# Nanobody recognition of a bacterial CBS domain protein

Target, a bacterial CBS domain protein: MKNWKNVLINSDLSLQDAIKILDKEALRIVLIVDENKKLLGTLTDGDVRRALMQNKGLAISVNEVMSSKPKVAHANWTKERMLLEMEKYELLHLPIVDEQGILVGLETVHGLLEKPKI

Starting nanobody, numbered sequentially along its chain: QVQLVESGGGSVQAGGSLRLSCAASGKTLNINMMGWFRQAPGKEREGVAALSIGLDSTYYADSVKGRFTVSLDNAKNTVYLQMNSLKPEDTALYYCAAIEVYYGGGLKESYFDYWGQGTQVTVSA

All structures and binding effects here are model predictions, and experiments might show otherwise.

## CDR3 and the flanking loops

In round 1, the nanobody mutations L29Q/V101I/Y103Q are predicted to boost affinity. In CDR3, I101 lies against target L8, I9, N10, V33 and K37, as valine did, and its extra carbon may fill this partly hydrophobic patch better. Q103 still rests on target N10, and Q29 in CDR1 still grazes target N6. Binder K108 gains a salt bridge to target D12, while binder D113 loses its bridge to target K37. No single mutation can take the credit, and all three pass into the incumbent, the best design so far.

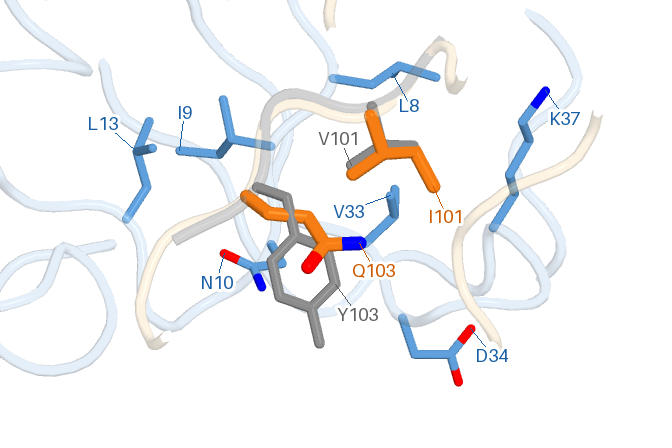
V101I/Y103Q beside target L8, I9, N10, V33 and K37, with old side chains gray, new ones orange and target residues blue. Here and below, any dashes link polar atoms that lie close in one sampled model; the discussion ignores those that don't recur across predictions.

Round 2 tries I53T/Q103Y/Y111H, and modelled binding is impaired. Binder Y111 covered target N10, D34 and E35, whereas the smaller histidine only brushes E35. In CDR2, T53 gives up a faint contact with target K24, and the hydrogen bonds from binder L55 to target K20 and binder S57 to target D17 disappear. Y103 stays against target N10. Either loop could account for the loss.

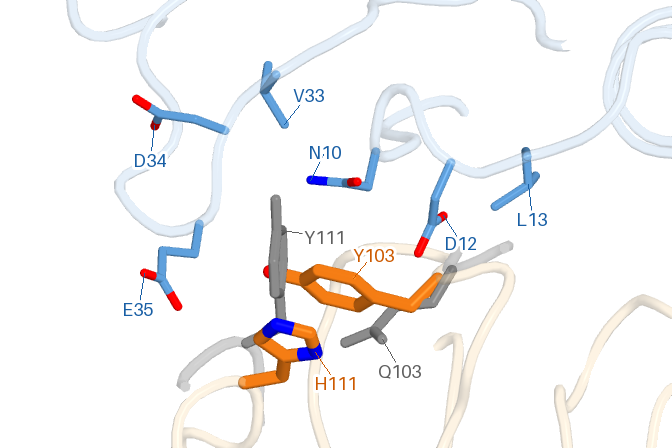
Y111H/Q103Y near target N10, D34 and E35.

Relative to the incumbent, N30D/Q103Y in round 3 is expected to bind worse. In CDR1, D30 keeps asparagine's hydrogen bond to target N3 and adds a salt bridge to target K5, while Y103 again meets target N10. The new charge pair may be outweighed by losses elsewhere: the CDR2 hydrogen bonds to target D17 and K20, and the bridge from binder K108 to target D12.

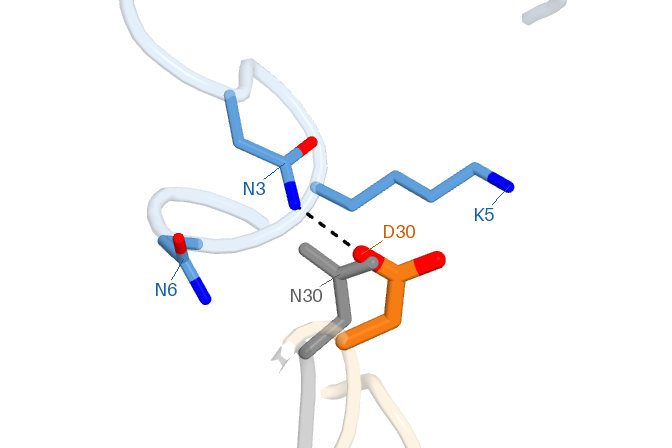
N30D beside target N3, K5 and N6.

In round 4, N30D/G104K leaves predicted affinity about the same. D30 again pairs with target K5. Binder G104 made a backbone hydrogen bond to target N10, whereas lysine leans on target D12 without forming a salt bridge. Binder Q29 gains backbone hydrogen bonds to target N3 and N6, but CDR2 loses its bonds to target D17 and K20. These changes plausibly cancel, and the incumbent stays.

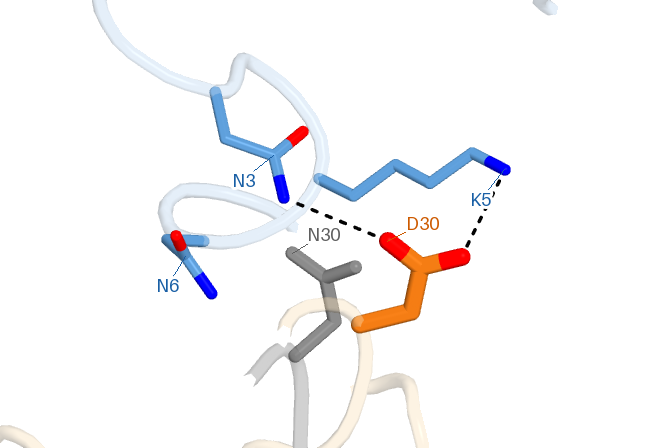
The N30D site, with target N3, K5 and N6.

The I53T/Q103Y variant of round 5 is severely impaired in computed binding. Y103 remains on target N10, but position 53 loses its light touch on target K24, binder L55 its hydrogen bond to target K20, and binder Y111 its contact with target D34. These modest changes do not readily explain so large a drop. The same pair fares less badly alongside Y111H in round 2, so histidine was probably not the main liability there.

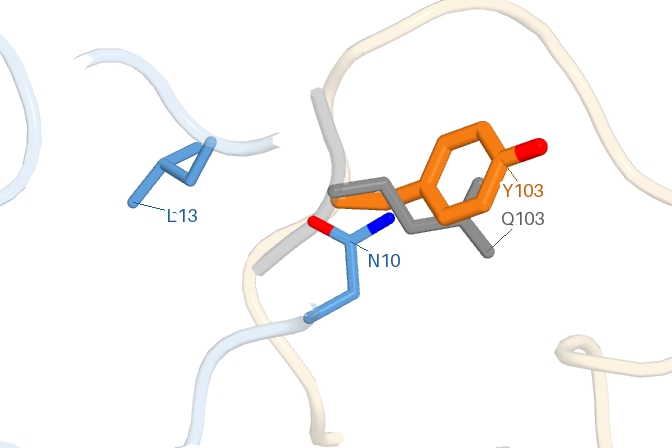
Q103Y next to target N10 and L13.

## The acidic patch at target D12 and E35

Round 6 brings Q103Y/Y111R, which is predicted to bind better than the incumbent. Where Y111 lay across target N10, D34 and E35, R111 forms salt bridges with target D12 and E35. Arginine's long, positively charged side chain suits these carboxylates, and binder K108 gives up its own bridge to D12. Y103 now reaches target E35 as well as N10, and the backbone hydrogen bond of binder G104 shifts from target N10 to D12.

Because Q103Y has so far appeared only in losing variants, arginine is the likelier source of the gain, although the two may cooperate. Both enter the new incumbent.

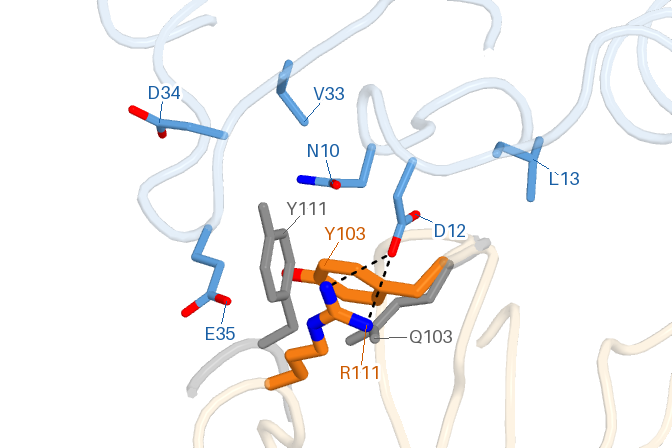
Y111R/Q103Y among target N10, D12, D34 and E35.

## Contacts across the three loops

In round 7, N30D/F112Y sharply compromises predicted affinity. D30 makes its usual salt bridge to target K5, and binder position 112 has no lasting target contact with either ring. The CDR2 hydrogen bonds to target D17 and K20 vanish, and binder Y102 leaves target L13. The added hydroxyl might disturb CDR3 from within, but the direct contacts do not explain the result.

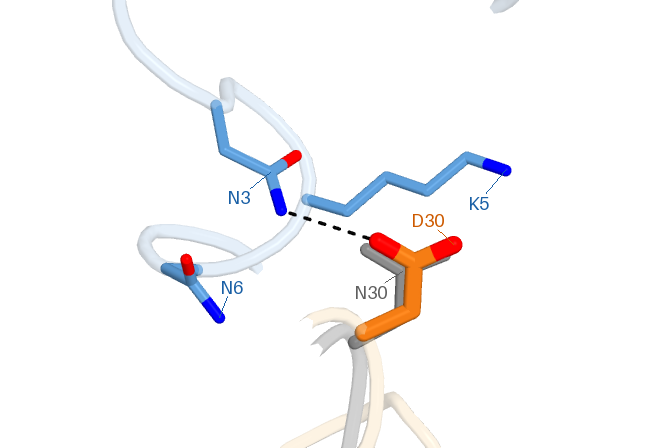
N30D shown with target N3, K5 and N6.

With N32R/L55N/Y103L in round 8, modelled binding is greatly impaired. In the incumbent, N32 hydrogen-bonds to target N6 and the backbone of target K5, L55 lies along target helix residues D17, K20 and I21, and Y103 covers target N10 and E35. The variant cannot be placed reliably, so its contacts are unknown. Arginine may crowd a compact polar site, and asparagine may be a poor substitute for leucine's nonpolar surface.

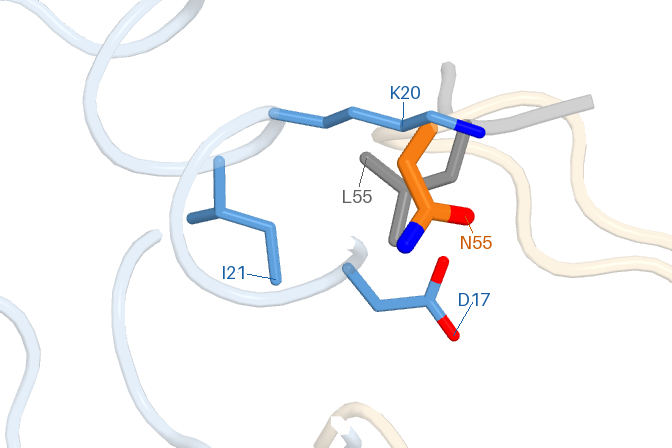
L55N beside target D17, K20 and I21.

Against the incumbent, Q29L/I101V/G104P in round 9 is expected to bind far worse. L29 loses the backbone hydrogen bond to target N6. V101 retains target L8, I9, N10 and V33 but no longer reaches E35 or K37. P104 sits against target D12 and L13 without glycine's backbone hydrogen bond, perhaps because proline lacks an amide hydrogen and stiffens the loop. A new salt bridge from binder D56 to target K24 apparently cannot compensate.

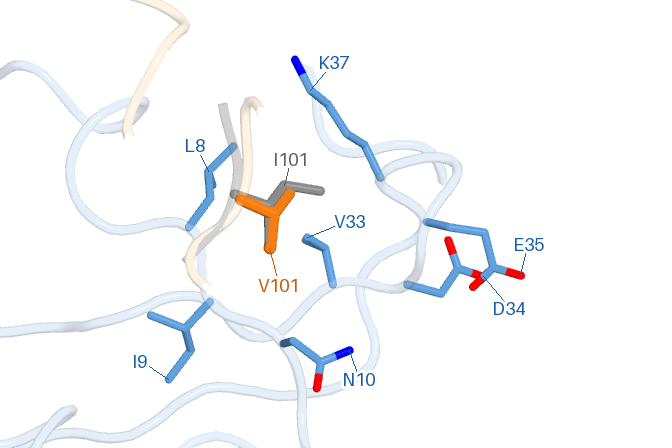
I101V among target L8, I9, N10, V33, E35 and K37.

In round 10, N30D/I53T lowers predicted affinity. D30 gains the bridge to target K5, T53 loses the glancing contact with target K24, and CDR2 again sheds its hydrogen bonds to target D17 and K20. Every variant carrying I53T has declined, which suggests that isoleucine helps support the loop, though the mutation is never tested alone.

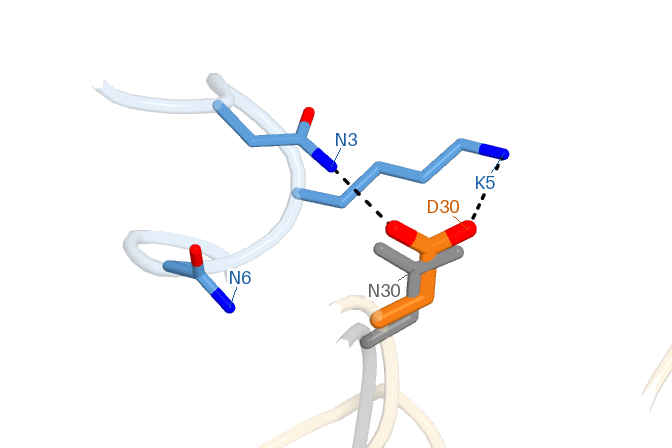
N30D and the neighbouring target residues N3, K5 and N6.

The Q29S/S57T variant of round 11 is essentially unchanged in computed binding. S29 keeps the backbone hydrogen bond to target N6, which evidently does not require glutamine. T57 preserves serine's hydroxyl and its hydrogen bond to target D17, and adds some packing there. Binder R111 loses its bridge to target E35. Neither mutation is carried forward.

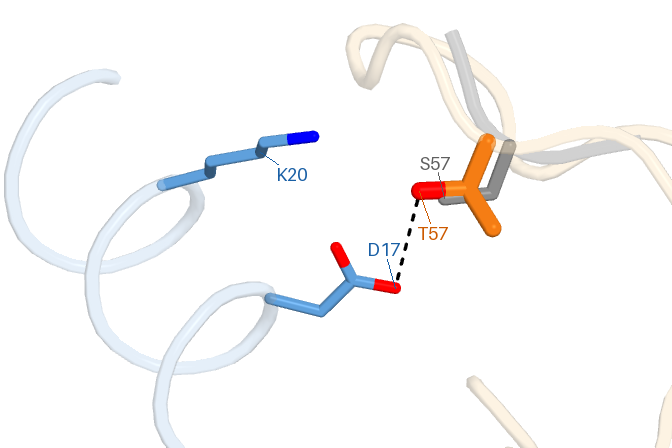
S57T beside target D17 and K20.

## Target L8 to N10 and the adjacent helix

Round 12 tries L55R/Y102L, which is predicted to bind far worse than the incumbent. Binder Y102 pairs its backbone with those of target L8 and N10 and nestles against target I9, L13 and I21. Binder L55 also touches I21, so the two share a hydrophobic surface. No dependable arrangement emerges for the variant. Removing the ring and placing a positive charge near target K20 could each contribute.

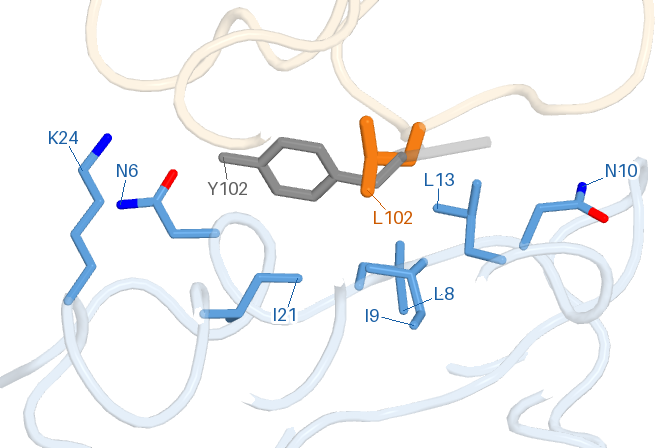
Y102L among target L8, I9, N10, L13 and I21.

In round 13, L55S/S57K/Y102T strongly compromises predicted affinity. The position of the nanobody becomes uncertain, leaving only the old contacts to interpret. Serine and threonine are probably too small and polar to cover the surface around target I21 as L55 and Y102 did. K57 could in principle pair with target D17, but it is much longer than the serine that bonded there.

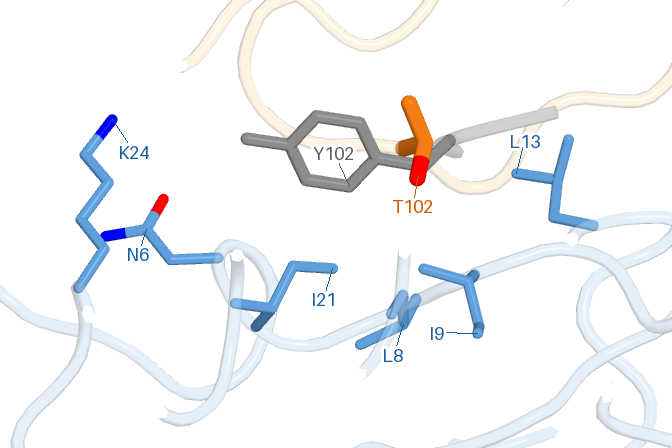
Y102T near target L8, I9, L13 and I21.

For L55V/Y102N/K108T in round 14, modelled binding is heavily impaired. N102 keeps the backbone pairing with target L8 and N10 and adds a hydrogen bond to the L8 backbone, yet loses target L13. V55 touches target D17 and I21 but not K20, and T108 drops a marginal contact with target E35. Binder N32 and S57 also lose their hydrogen bonds to target N6 and D17, respectively. Backbone pairing thus seems insufficient without the surrounding side-chain fit.

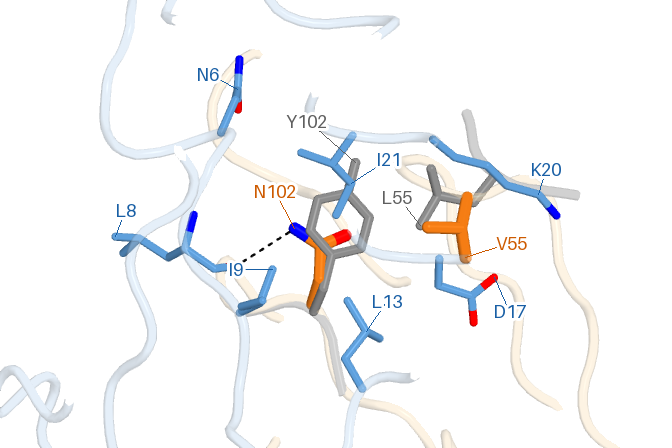
Y102N/L55V with target L8, I9, L13, D17, K20 and I21.

Compared with the incumbent, Y102H/G105A/S110P in round 15 is expected to bind much worse. Binder G105 and S110 only skimmed target D12 and E35, respectively, and the variant yields no trustworthy complex. Histidine is smaller and more polar than tyrosine and may cover the hydrophobic surface poorly. Alanine and proline could equally distort CDR3 by restricting its backbone.

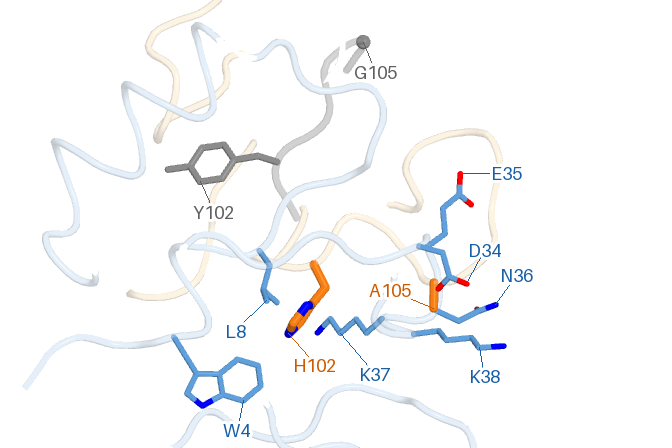
Y102H/G105A laid onto the earlier design's pose, with target W4, L8, D34, E35 and K37.

In round 16, S57V/E100Q/Y102S greatly reduces predicted affinity. Valine lacks the hydroxyl that bonded to target D17, glutamine lacks the charge that paired with target K37, and serine lacks the ring that covered target I9, L13 and I21. Any of these could matter, and the modelled placement is too uncertain to reveal new contacts.

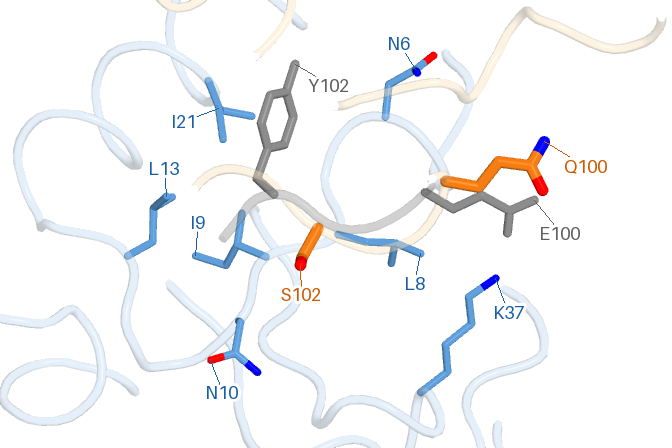
Y102S/E100Q laid onto the earlier design's pose, with target I9, L13, I21 and K37.

The L55R/S57G variant of round 17 is severely impaired in computed binding. It finds no well-defined position on the target even though binder Y102 is intact, which suggests that CDR2 matters in its own right. Arginine replaces leucine's nonpolar contact with a charge beside target K20, and glycine removes the hydroxyl that engaged target D17. Their effects cannot be separated.

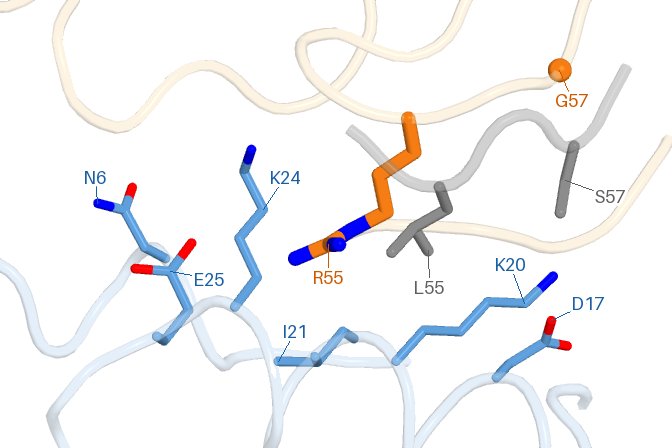
L55R/S57G beside target D17, K20, I21 and K24.

Relative to the incumbent, S57T/I101V in round 18 is predicted to bind far worse. V101 again falls short of target E35 and K37. T57 now only grazes target D17 and K20, and binder L55 loses its backbone hydrogen bond to K20. Since S57T is tolerated in round 11 and I101V also accompanies the loss in round 9, valine is the stronger suspect, although threonine sits differently here.

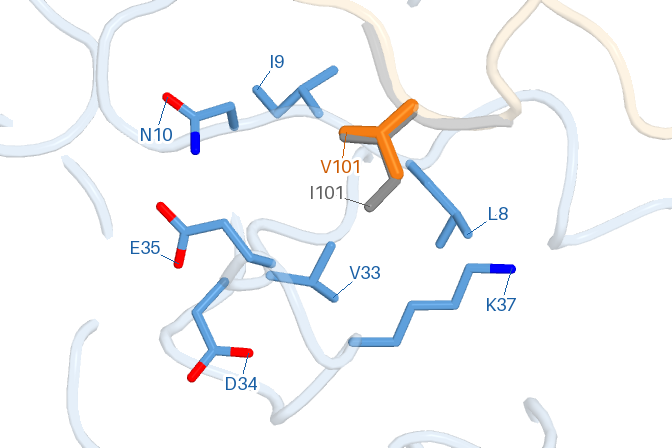
I101V beside target L8, I9, V33, E35 and K37.

## What the target asks of a binder

The best design overall is the incumbent from round 6. It differs from the start by L29Q/V101I/Y111R, position 103 having returned to tyrosine. It is predicted to bind better than the starting nanobody, and its interface is modelled with confidence.

Final nanobody: QVQLVESGGGSVQAGGSLRLSCAASGKTQNINMMGWFRQAPGKEREGVAALSIGLDSTYYADSVKGRFTVSLDNAKNTVYLQMNSLKPEDTALYYCAAIEIYYGGGLKESRFDYWGQGTQVTVSA

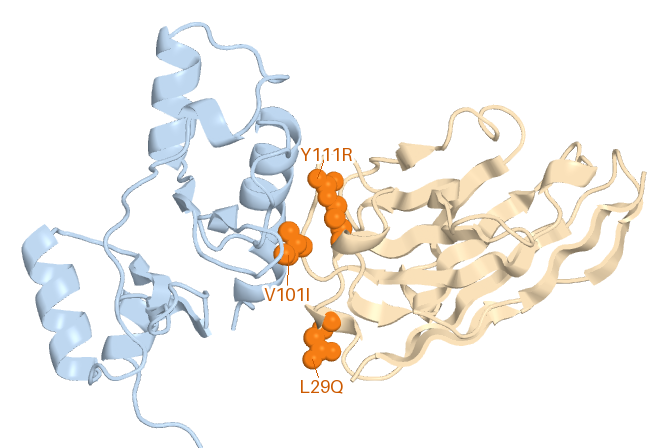
The whole final complex, with the target pale blue, the binder pale orange and side chains that differ from the start as orange spheres.

The predictions favor a CDR3 that combines backbone pairing, hydrophobic coverage and complementary charge. Binder Y102 pairs with target L8 and N10 while covering I9, L13 and I21. Isoleucine appears preferable to valine at binder position 101, and arginine at 111 suits target D12 and E35. Around them, the favored design retains an acidic E100 opposite target K37, an aromatic Y103 and a flexible G104.

In CDR2, the predictions favor leucine at 55 against the target helix, a small hydroxyl side chain at 57 for target D17, and isoleucine at 53. In CDR1, the neutral amides N30 and N32 supply hydrogen bonds to target N3, K5 and N6, while position 29 appears to accept serine as well as glutamine.

The models argue most strongly against replacing binder L55 or Y102, since every variant that does so fares far worse. They also disfavor variants carrying I53T, I101V or a new CDR3 proline, and the extra salt bridge of N30D never comes with a predicted gain. Because mutations always arrive in groups, each of these preferences remains an inference.